# Designing a nanobody against a Rhodobacterales carrier domain

The target is a carrier domain-containing protein from Rhodobacterales.

Target sequence: MKSVRSVVIDALDSTIGIRSNPVFFDALTEGRDIELVALEVDSLTRFETLMQIEEALDIEIDDDEMMAQETLDGLIRYVEALAGRTAEVDA

Starting nanobody, numbered sequentially along the chain: QVQLVESGGGLVQAGDSLRLACAASGITSNIKAVGWFRQAPGKEREYIARIRVRRDRTYYADSVKGRYTISRDNAKNTAYLQMNSLKPEDTANYYCAAFTAFYGSSPGNYQFYWGQGTQVTVSS

Folding the sequences together gives this model.
């Protein structure tokens, strides 16, 4: 079972290649937060990303609440609250 | 694979109603959600509504909230967009889209299908 963080990052990787972008790769590897505006995601890409997260976690994401999140960590915390999970610590 | 066909578009006057349909065929059992998008000339495509097959949960963009209603008929594999109180600003080509995935799929394991669009023109 994947953690919420892994699911969210995998969905962004699927839609915008976040892991293959050197700017974001370093932040992700070092555990630094990312401002979501820097991802420059359009409405179609947001829809695709949202749907993947919903399907993987079997949750209902409010589109407006997702768009209101300012950072990657903020988005992950919002999704965790919906899934009823705390962030899992992977070794 | 899934094929989507929109219908129900046309020319109407401000204040009128229209009902669009999005008929799905092919391997429809994996459809998890149907969305409606629209694109006016010279503008970016706007995401306006979604219905998730599980529990028929819906979303509406602020621009259409209160005027549009999305629904579906599972037996017919068809989603509908009821558009009331139409305004000239609603003039656009309307597209339906289907998100398909195997049950519980991880990110990246999905298909996204588009219809060809149906034109809605609202005259004042």
């Amino acid at each position: 079972m994947k953690s919420v963080r892994s699911v969210v990052i995998d969905a962004l990787d699927s839609t915008i290649g976040i892991r293959s972008n050197p700017v974001f790769f370093d932040a992700l590897t070092e555990g630094r937060d990312i401002e979501l505006v820097a991802l420059e995601v359009d409405s179609l890409t947001r829809f695709e990303t949202l749907m993947q997260i919903e399907e993987a976690l079997d949750i209902e994401i409010d589109d407006d609440e997702m768009m209101a999140q300012e950072t990657l960590d903020g988005l992950i915390r919002y999704v965790e609250a919906l899934a009823g999970r705390t962030a899992e610590v992977d070794a | 694979q899934v094929q989507l066909v929109e219908s129900g578009g046309g020319l109407v006057q401000a204040g009128d109603s229209l009902r669009l349909a999005c008929a799905a065929s092919g391997i429809t059992s994996n459809i998890k959600a149907v969305g409606w998008f629209r694109q006016a000339p010279g503008k970016e495509r706007e995401y306006i509504a979604r219905i998730r097959v599980r529990r028929d949960r819906t979303y509406y963009a602020d621009s259409v909230k209160g005027r549009y209603t999305i629904s579906r008929d599972n037996a017919k594999n068809t989603a509908y967009l009821q558009m009331n109180s139409l305004k000239p600003e609603d003039t656009a080509n309307y597209y339906c889209a289907a998100f398909t995935a195997f049950y519980g799929s991880s990110p990246g394991n999905y298909q996204f299908y588009w219809g060809q669009g149906t034109q809605v023109t609202v005259s004042s």

All structures and binding outcomes here are computed predictions, not measurements.

## CDR1, CDR2 and the target's acidic residues

Step 1. Binder Arg52 forms salt bridges with target Glu54 and Asp58 and hydrogen-bonds to the Ile59 backbone, while binder Ser105 only brushes the target. What happens with tyrosine in place of Arg52 and proline in place of Ser105?

Prediction: Binding is essentially unchanged, so the starting sequence remains the working design. The pose shifts, and Tyr52 lies against target Met51 and hydrogen-bonds to Glu54. These contacts may offset the lost salt bridges.

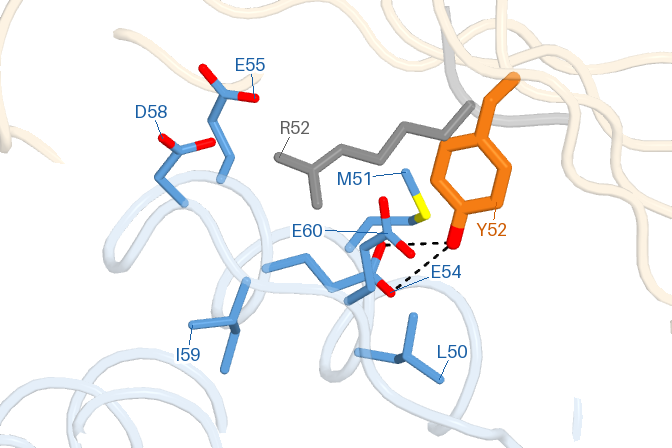
Tyrosine in place of binder Arg52 near target Met51, Glu54 and Asp58, with the old side chain gray, the new one orange and target residues blue. In every panel, a dashed line is a polar contact in that particular model; some don't hold up in repeat predictions, and the text doesn't count them.

Step 2. Binder Lys32 rests against target Glu55, and binder Gly35 grazes target Phe47. How does the design fare with arginine in place of Lys32 and proline in place of Gly35?

Prediction: Affinity increases, and this becomes the working design. Arg32 adds a salt bridge to target Glu55, and the Pro35 ring packs against target Phe47. Either the charge pair or the added nonpolar contact could explain the gain.

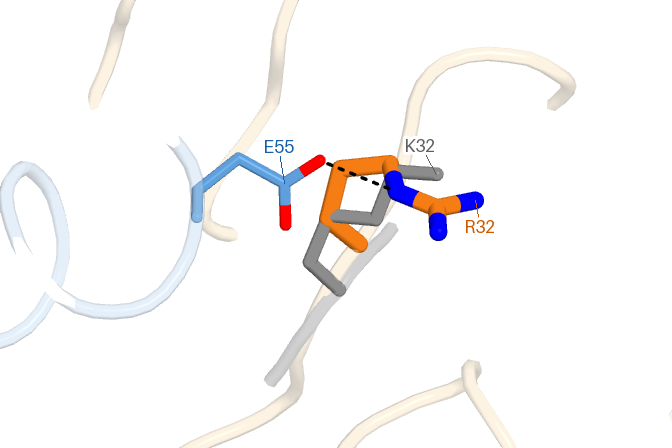
Arginine in place of binder Lys32, beside target Glu55.

Step 3. Binder Arg32 pairs with target Glu55, and binder Arg52 now pairs with Glu55 and Asp58. What follows from lysine in place of both Arg32 and Arg52?

Prediction: The variant scores level with the working design, which stays. Lys32 loses its salt bridge, while Lys52 forms bridges to target Glu54 and Glu60. The clustered acids seem to offer a flexible cation several interchangeable partners.

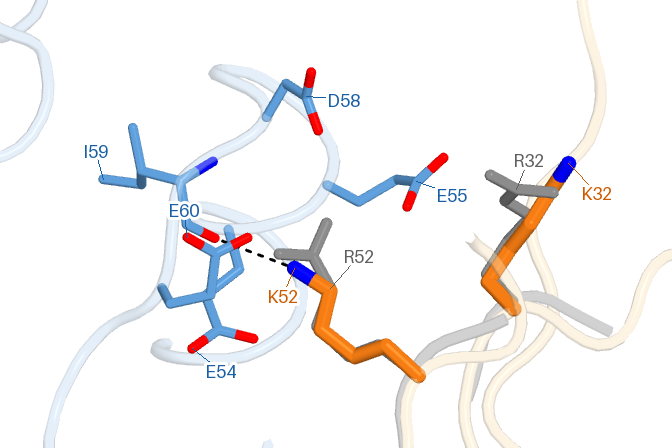
Lysine in place of binder Arg52 and Arg32, with target Glu54, Glu55, Asp58 and Glu60.

## CDR3 against the target helix

Step 4. Binder Phe99 packs against target Met51, Gln52 and Glu55. What does tryptophan in place of Phe99 do?

Prediction: Binding is reduced, and Phe99 stays. Trp99 touches the same residues, but binder Phe112 loses contact with target Met51, and some CDR2 packing disappears. The larger ring may disturb the surrounding fit.

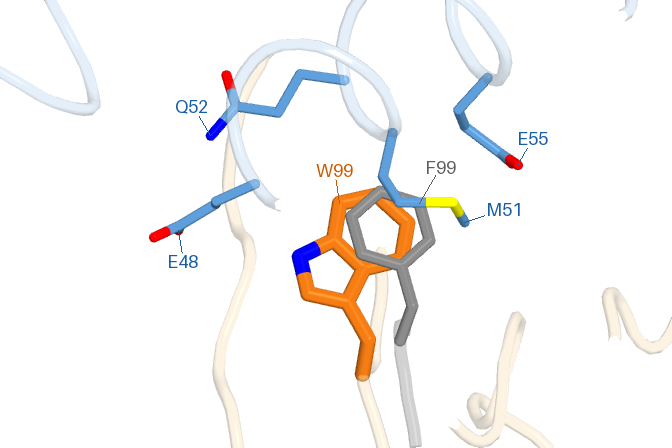
Tryptophan in place of binder Phe99, with target Met51, Gln52 and Glu55.

Step 5. Binder Thr100 and Gly108 have no lasting target contacts, while binder Phe112 lies against target Phe47, Glu48 and Met51. What comes of serine in place of Thr100, isoleucine in place of Gly108 and leucine in place of Phe112?

Prediction: The combination is helpful, and all three mutations are carried forward. Leu112 keeps only target Glu48, Ile108 skims Glu55 and Ala56, and Ser100 makes no steady contact. Elsewhere, binder Tyr47 and Arg50 gain polar bonds to target Asp63. The nanobody may seat better overall, though no single mutation can be credited.

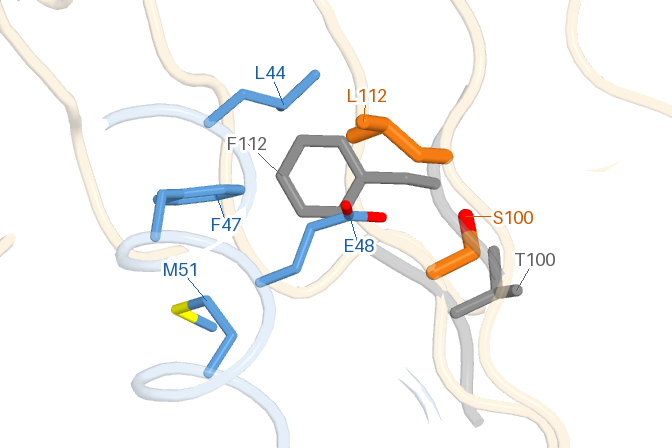
Leucine in place of binder Phe112 and serine in place of Thr100, with target Phe47, Glu48 and Met51.

## CDR2 and CDR3 around target Glu54 to Glu60

Step 6. Binder Arg52 bonds to target Glu54 and the Ile61 backbone, and binder Tyr103 hydrogen-bonds to target Glu55. What is the effect of leucine in place of Arg52 and valine in place of Tyr103?

Prediction: Affinity decreases sharply, and both mutations are dropped. Leu52 only packs against target Glu60, and Val103 hardly reaches Glu55. Unlike the tyrosine and lysine tolerated earlier at position 52, neither side chain can donate a hydrogen bond, which probably matters on this acidic surface.

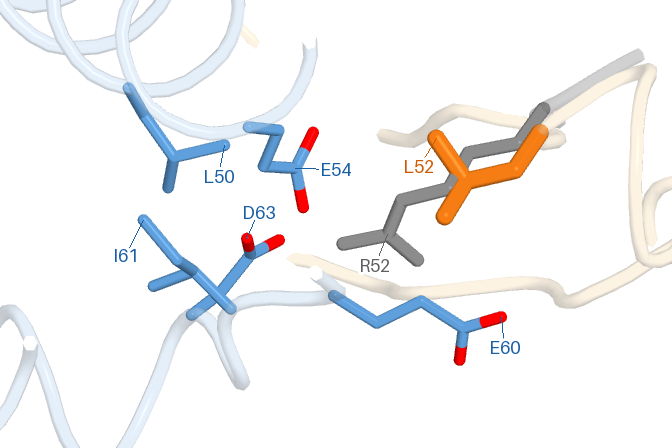
Leucine in place of binder Arg52, with target Glu54, Glu60 and Ile61.

Step 7. Binder Arg57 pairs with target Glu60, binder Phe99 covers target Phe47, Met51 and Gln52, and binder Tyr103 bonds to target Glu55. What about tyrosine in place of both Arg57 and Phe99, with arginine in place of Tyr103?

Prediction: This variant scores far below the working design and is discarded. Tyr57 and Arg103 find no steady partners, and Tyr99 loses target Gln52. Any of these losses could contribute, and a positive charge at 103 evidently does not guarantee a salt bridge.

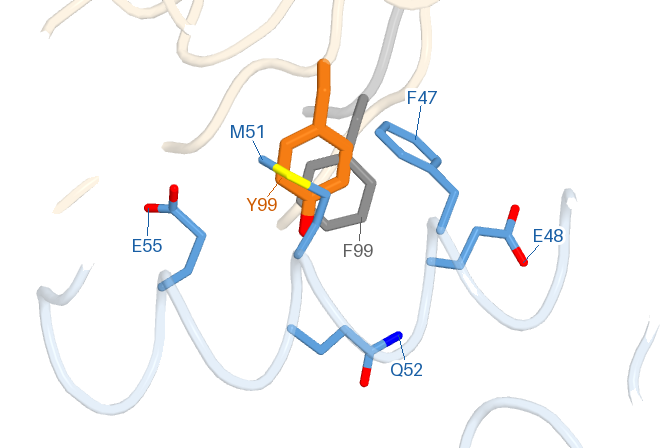
Tyrosine in place of binder Phe99, with target Phe47, Met51 and Gln52.

Step 8. Binder Arg55 makes no lasting contact with the target. Does asparagine in place of Arg55 change anything?

Prediction: Binding is improved, and Asn55 joins the working design. It hydrogen-bonds to target Glu60, which binder Arg52 now also packs against. A short, well-placed amide appears more useful here than a long cation without a partner.

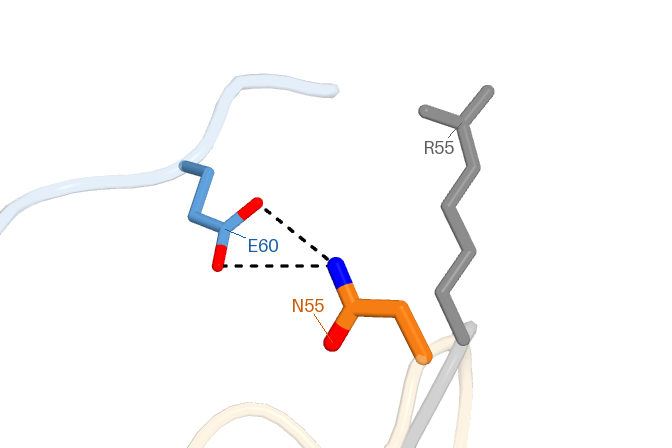
Asparagine in place of binder Arg55, beside target Glu60.

Step 9. Binder Pro35 sits against target Phe47, and binder Ala101 lightly touches target Glu55. What results from alanine in place of Pro35 and phenylalanine in place of Ala101?

Prediction: The pair greatly diminishes binding and is not kept. Ala35 still meets target Phe47, and Phe101 packs against Glu55. Binder Tyr110, however, loses its contact with target Glu55 and its bond to the Gln52 backbone. The new ring may displace it, though losing proline's rigidity could also matter.

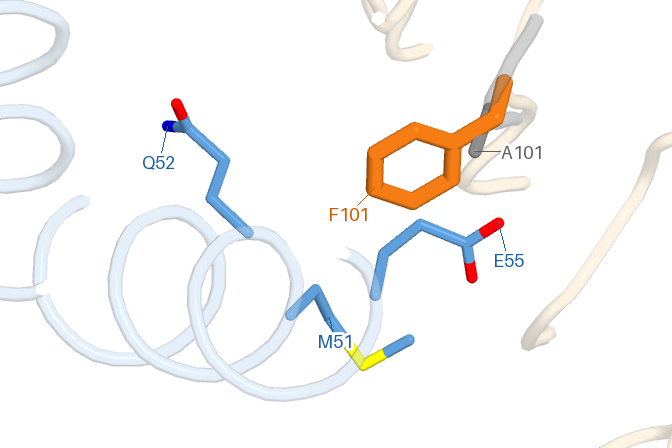
Phenylalanine in place of binder Ala101, with target Met51, Gln52 and Glu55.

Step 10. Binder Arg54 and Arg57 form salt bridges with target Asp58 and Glu60 respectively, while binder Gly104 has no steady contact. What happens with lysine in place of Arg54, serine in place of Arg57 and aspartate in place of Gly104?

Prediction: Together they boost binding and enter the working design. Lys54 keeps the bridge to target Asp58, Ser57 only grazes Glu60, and Asp104 has no partner. The contacts do not explain the gain, but the salt bridge from position 57 appears dispensable.

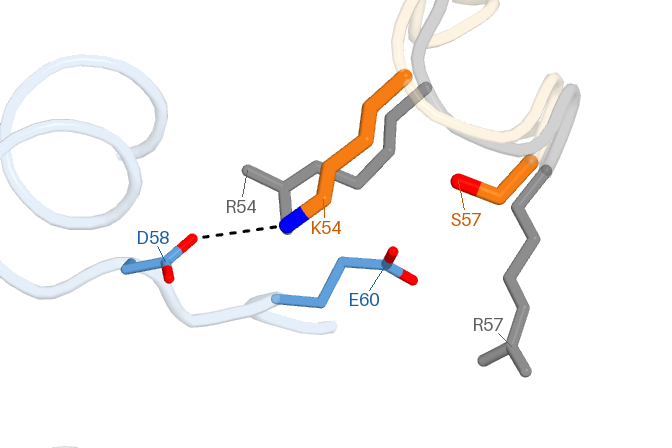
Lysine in place of binder Arg54 and serine in place of Arg57, with target Asp58 and Glu60.

## Across the interface, from target Phe47 to Asp63

Step 11. Binder Arg32 pairs with target Glu55, binder Asn55 bonds to target Glu60, and binder Tyr59 rests on target Asp63. How do lysine in place of both Arg32 and Asn55, and alanine in place of Tyr59, affect the design?

Prediction: Affinity decreases, so the working design stands. Lys32 loses its salt bridge, Lys55 and Ala59 lose steady contact, and binder Tyr47 and Arg50 no longer bond to target Asp63. Since Lys32 was tolerated in step 3, the other two mutations are likelier causes.

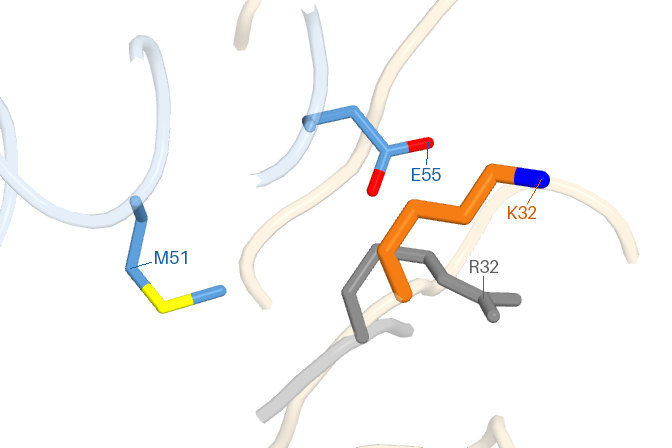
Lysine in place of binder Arg32, with target Met51 and Glu55.

Step 12. Binder Lys54 pairs with target Asp58, and binder Ala101 touches target Glu55. Binder Tyr110 packs against target Gln52 and Glu55 and bonds to the Gln52 backbone. What follows from phenylalanine in place of Lys54, glutamate in place of Ala101 and serine in place of Tyr110?

Prediction: The set is very harmful and is left behind. Phe54 has no steady contact, Glu101 puts a negative charge beside target Glu55, and Ser110 scarcely reaches Gln52. The lost salt bridge, repulsion and reduced packing may all contribute.

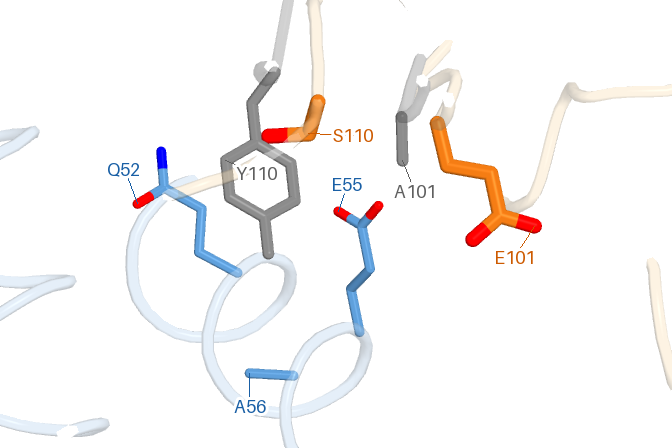
Serine in place of binder Tyr110 and glutamate in place of Ala101, with target Gln52, Glu55 and Ala56.

Step 13. Binder Pro35 and Phe99 both touch target Phe47, Phe99 also covers Met51 and Gln52, and binder Lys54 pairs with target Asp58. What about leucine in place of Pro35, tyrosine in place of Lys54 and methionine in place of Phe99?

Prediction: Binding is greatly reduced, and none is adopted. The complex cannot be modelled reliably, so the new contacts are unknown. Altering two neighbors of target Phe47 while removing a positive charge may be too disruptive.

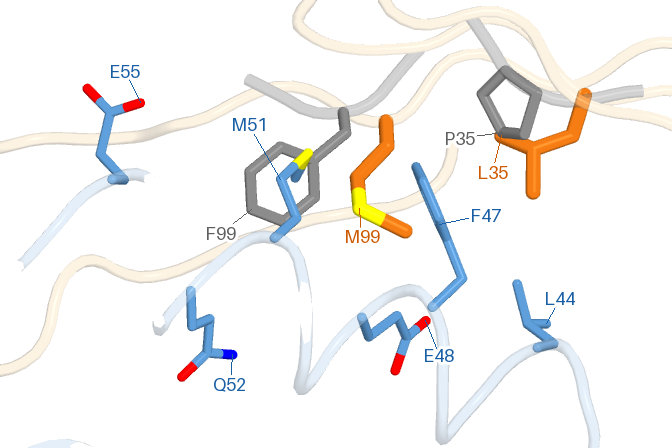
Methionine in place of binder Phe99 and leucine in place of Pro35, with target Leu44, Phe47 and Met51.

Step 14. Binder Tyr59 lies against target Asp63. What does leucine in place of Tyr59 do on its own?

Prediction: It scores below the working design, so Tyr59 remains. Leu59 still touches target Asp63, but binder Tyr47 and Arg50 lose their bonds to that residue, as in the variant carrying Ala59. The tyrosine probably supports this polar network.

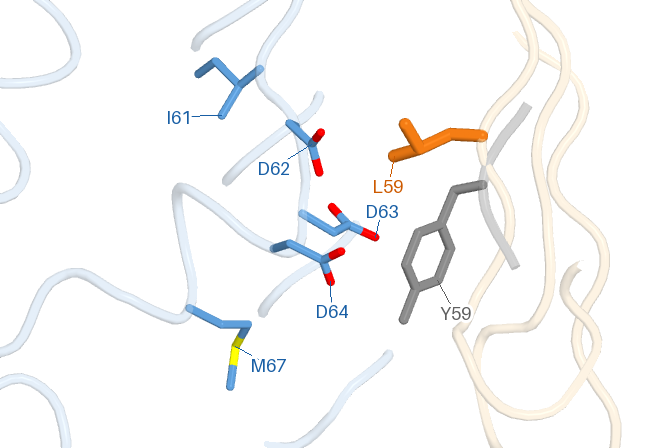
Leucine in place of binder Tyr59, with target Asp63, Asp64 and Met67.

## CDR3 around target Gln52

Step 15. Binder Phe99 covers target Phe47, Met51 and Gln52, binder Ile108 skims target Glu55 and Ala56, and binder Tyr110 holds target Gln52 and Glu55. What comes of isoleucine in place of Phe99, valine in place of Ile108 and arginine in place of Tyr110?

Prediction: Affinity decreases steeply, and the mutations are set aside. No dependable binding arrangement emerges. Removing two aromatic rings from the target helix is a plausible cause, though their effects cannot be separated.

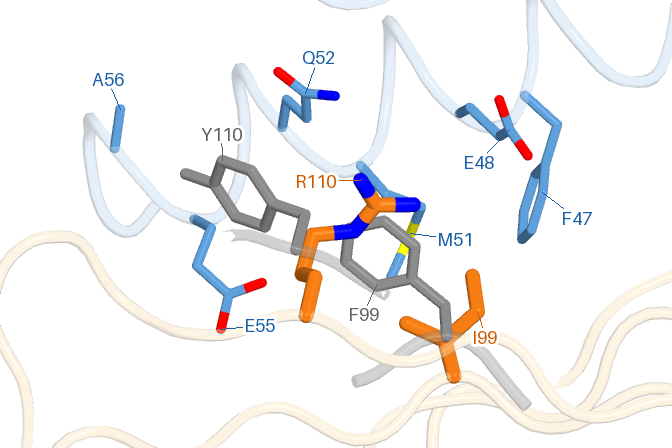
Isoleucine in place of binder Phe99 and arginine in place of Tyr110, with target Phe47, Met51, Gln52 and Glu55.

Step 16. Binder Tyr110 packs against target Gln52 and Glu55 and hydrogen-bonds to the Gln52 backbone. What happens with methionine in place of Tyr110 alone?

Prediction: The mutation diminishes binding, and Tyr110 stays. Met110 keeps both packing contacts but loses the hydrogen bond, suggesting that tyrosine's hydroxyl, and perhaps its rigid ring, supplies something bulk alone cannot.

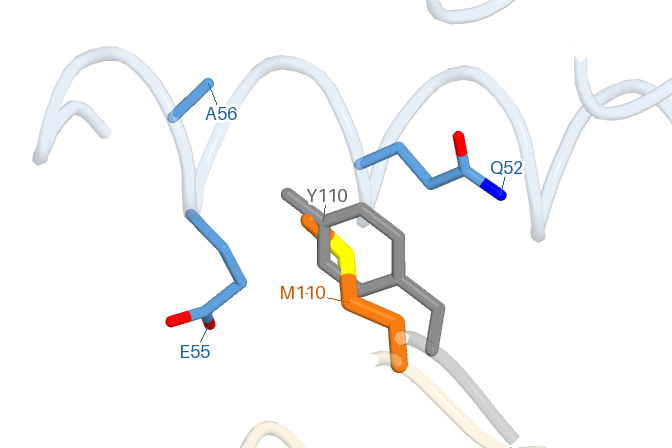
Methionine in place of binder Tyr110, with target Gln52, Glu55 and Ala56.

## What this target wants from a binder

The best design is the working design from step 10, which combines the mutations of steps 2, 5, 8 and 10. It is predicted to bind far better than the start, with a confidently modelled interface.

Final sequence: QVQLVESGGGLVQAGDSLRLACAASGITSNIRAVPWFRQAPGKEREYIARIRVKNDSTYYADSVKGRYTISRDNAKNTAYLQMNSLKPEDTANYYCAAFSAFYDSSPINYQLYWGQGTQVTVSS

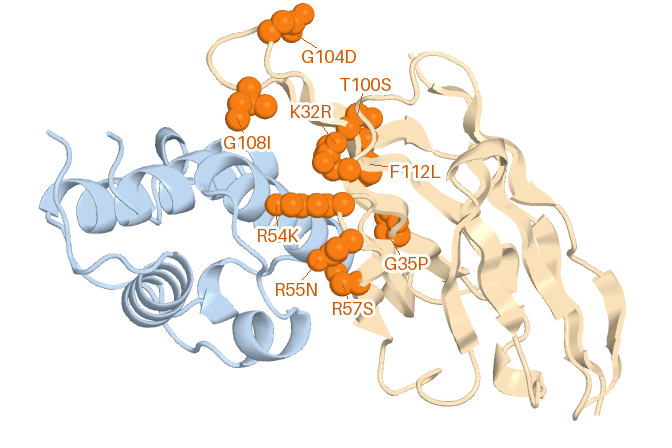
The whole final complex, with the target pale blue, the binder pale orange and the side chains that differ from the start as orange spheres.

The predictions favor close nonpolar packing on target Leu44, Phe47 and Met51. Binder Phe37 and Trp114 cover Leu44, while Ala33, Pro35 and Phe99 meet Phe47 or Met51. Phenylalanine is the preferred residue at 99, although only tryptophan was tested there alone.

Around this patch, they favor well-placed cations and hydrogen-bond donors. Binder Arg32 and Tyr103 engage target Glu55, and binder Lys54 pairs with target Asp58. Binder Arg52 bridges target Glu54 and Glu60, with lysine or tyrosine tolerated there in earlier designs. Single mutations give the clearest support to binder Asn55 at target Glu60, binder Tyr110 at target Gln52, and binder Tyr59 beside the bonds from Tyr47 and Arg50 to target Asp63.

The predictions argue against a larger ring at binder position 99 and against replacing tyrosine at 59 or 110 with a nonpolar chain. Less certainly, since these mutations came in groups, they disfavor bulk or negative charge at 101, aromatics at 54, and the loss of Pro35 or of the donors at 52 and 103. Positive charge appears useful only where it reaches a partner.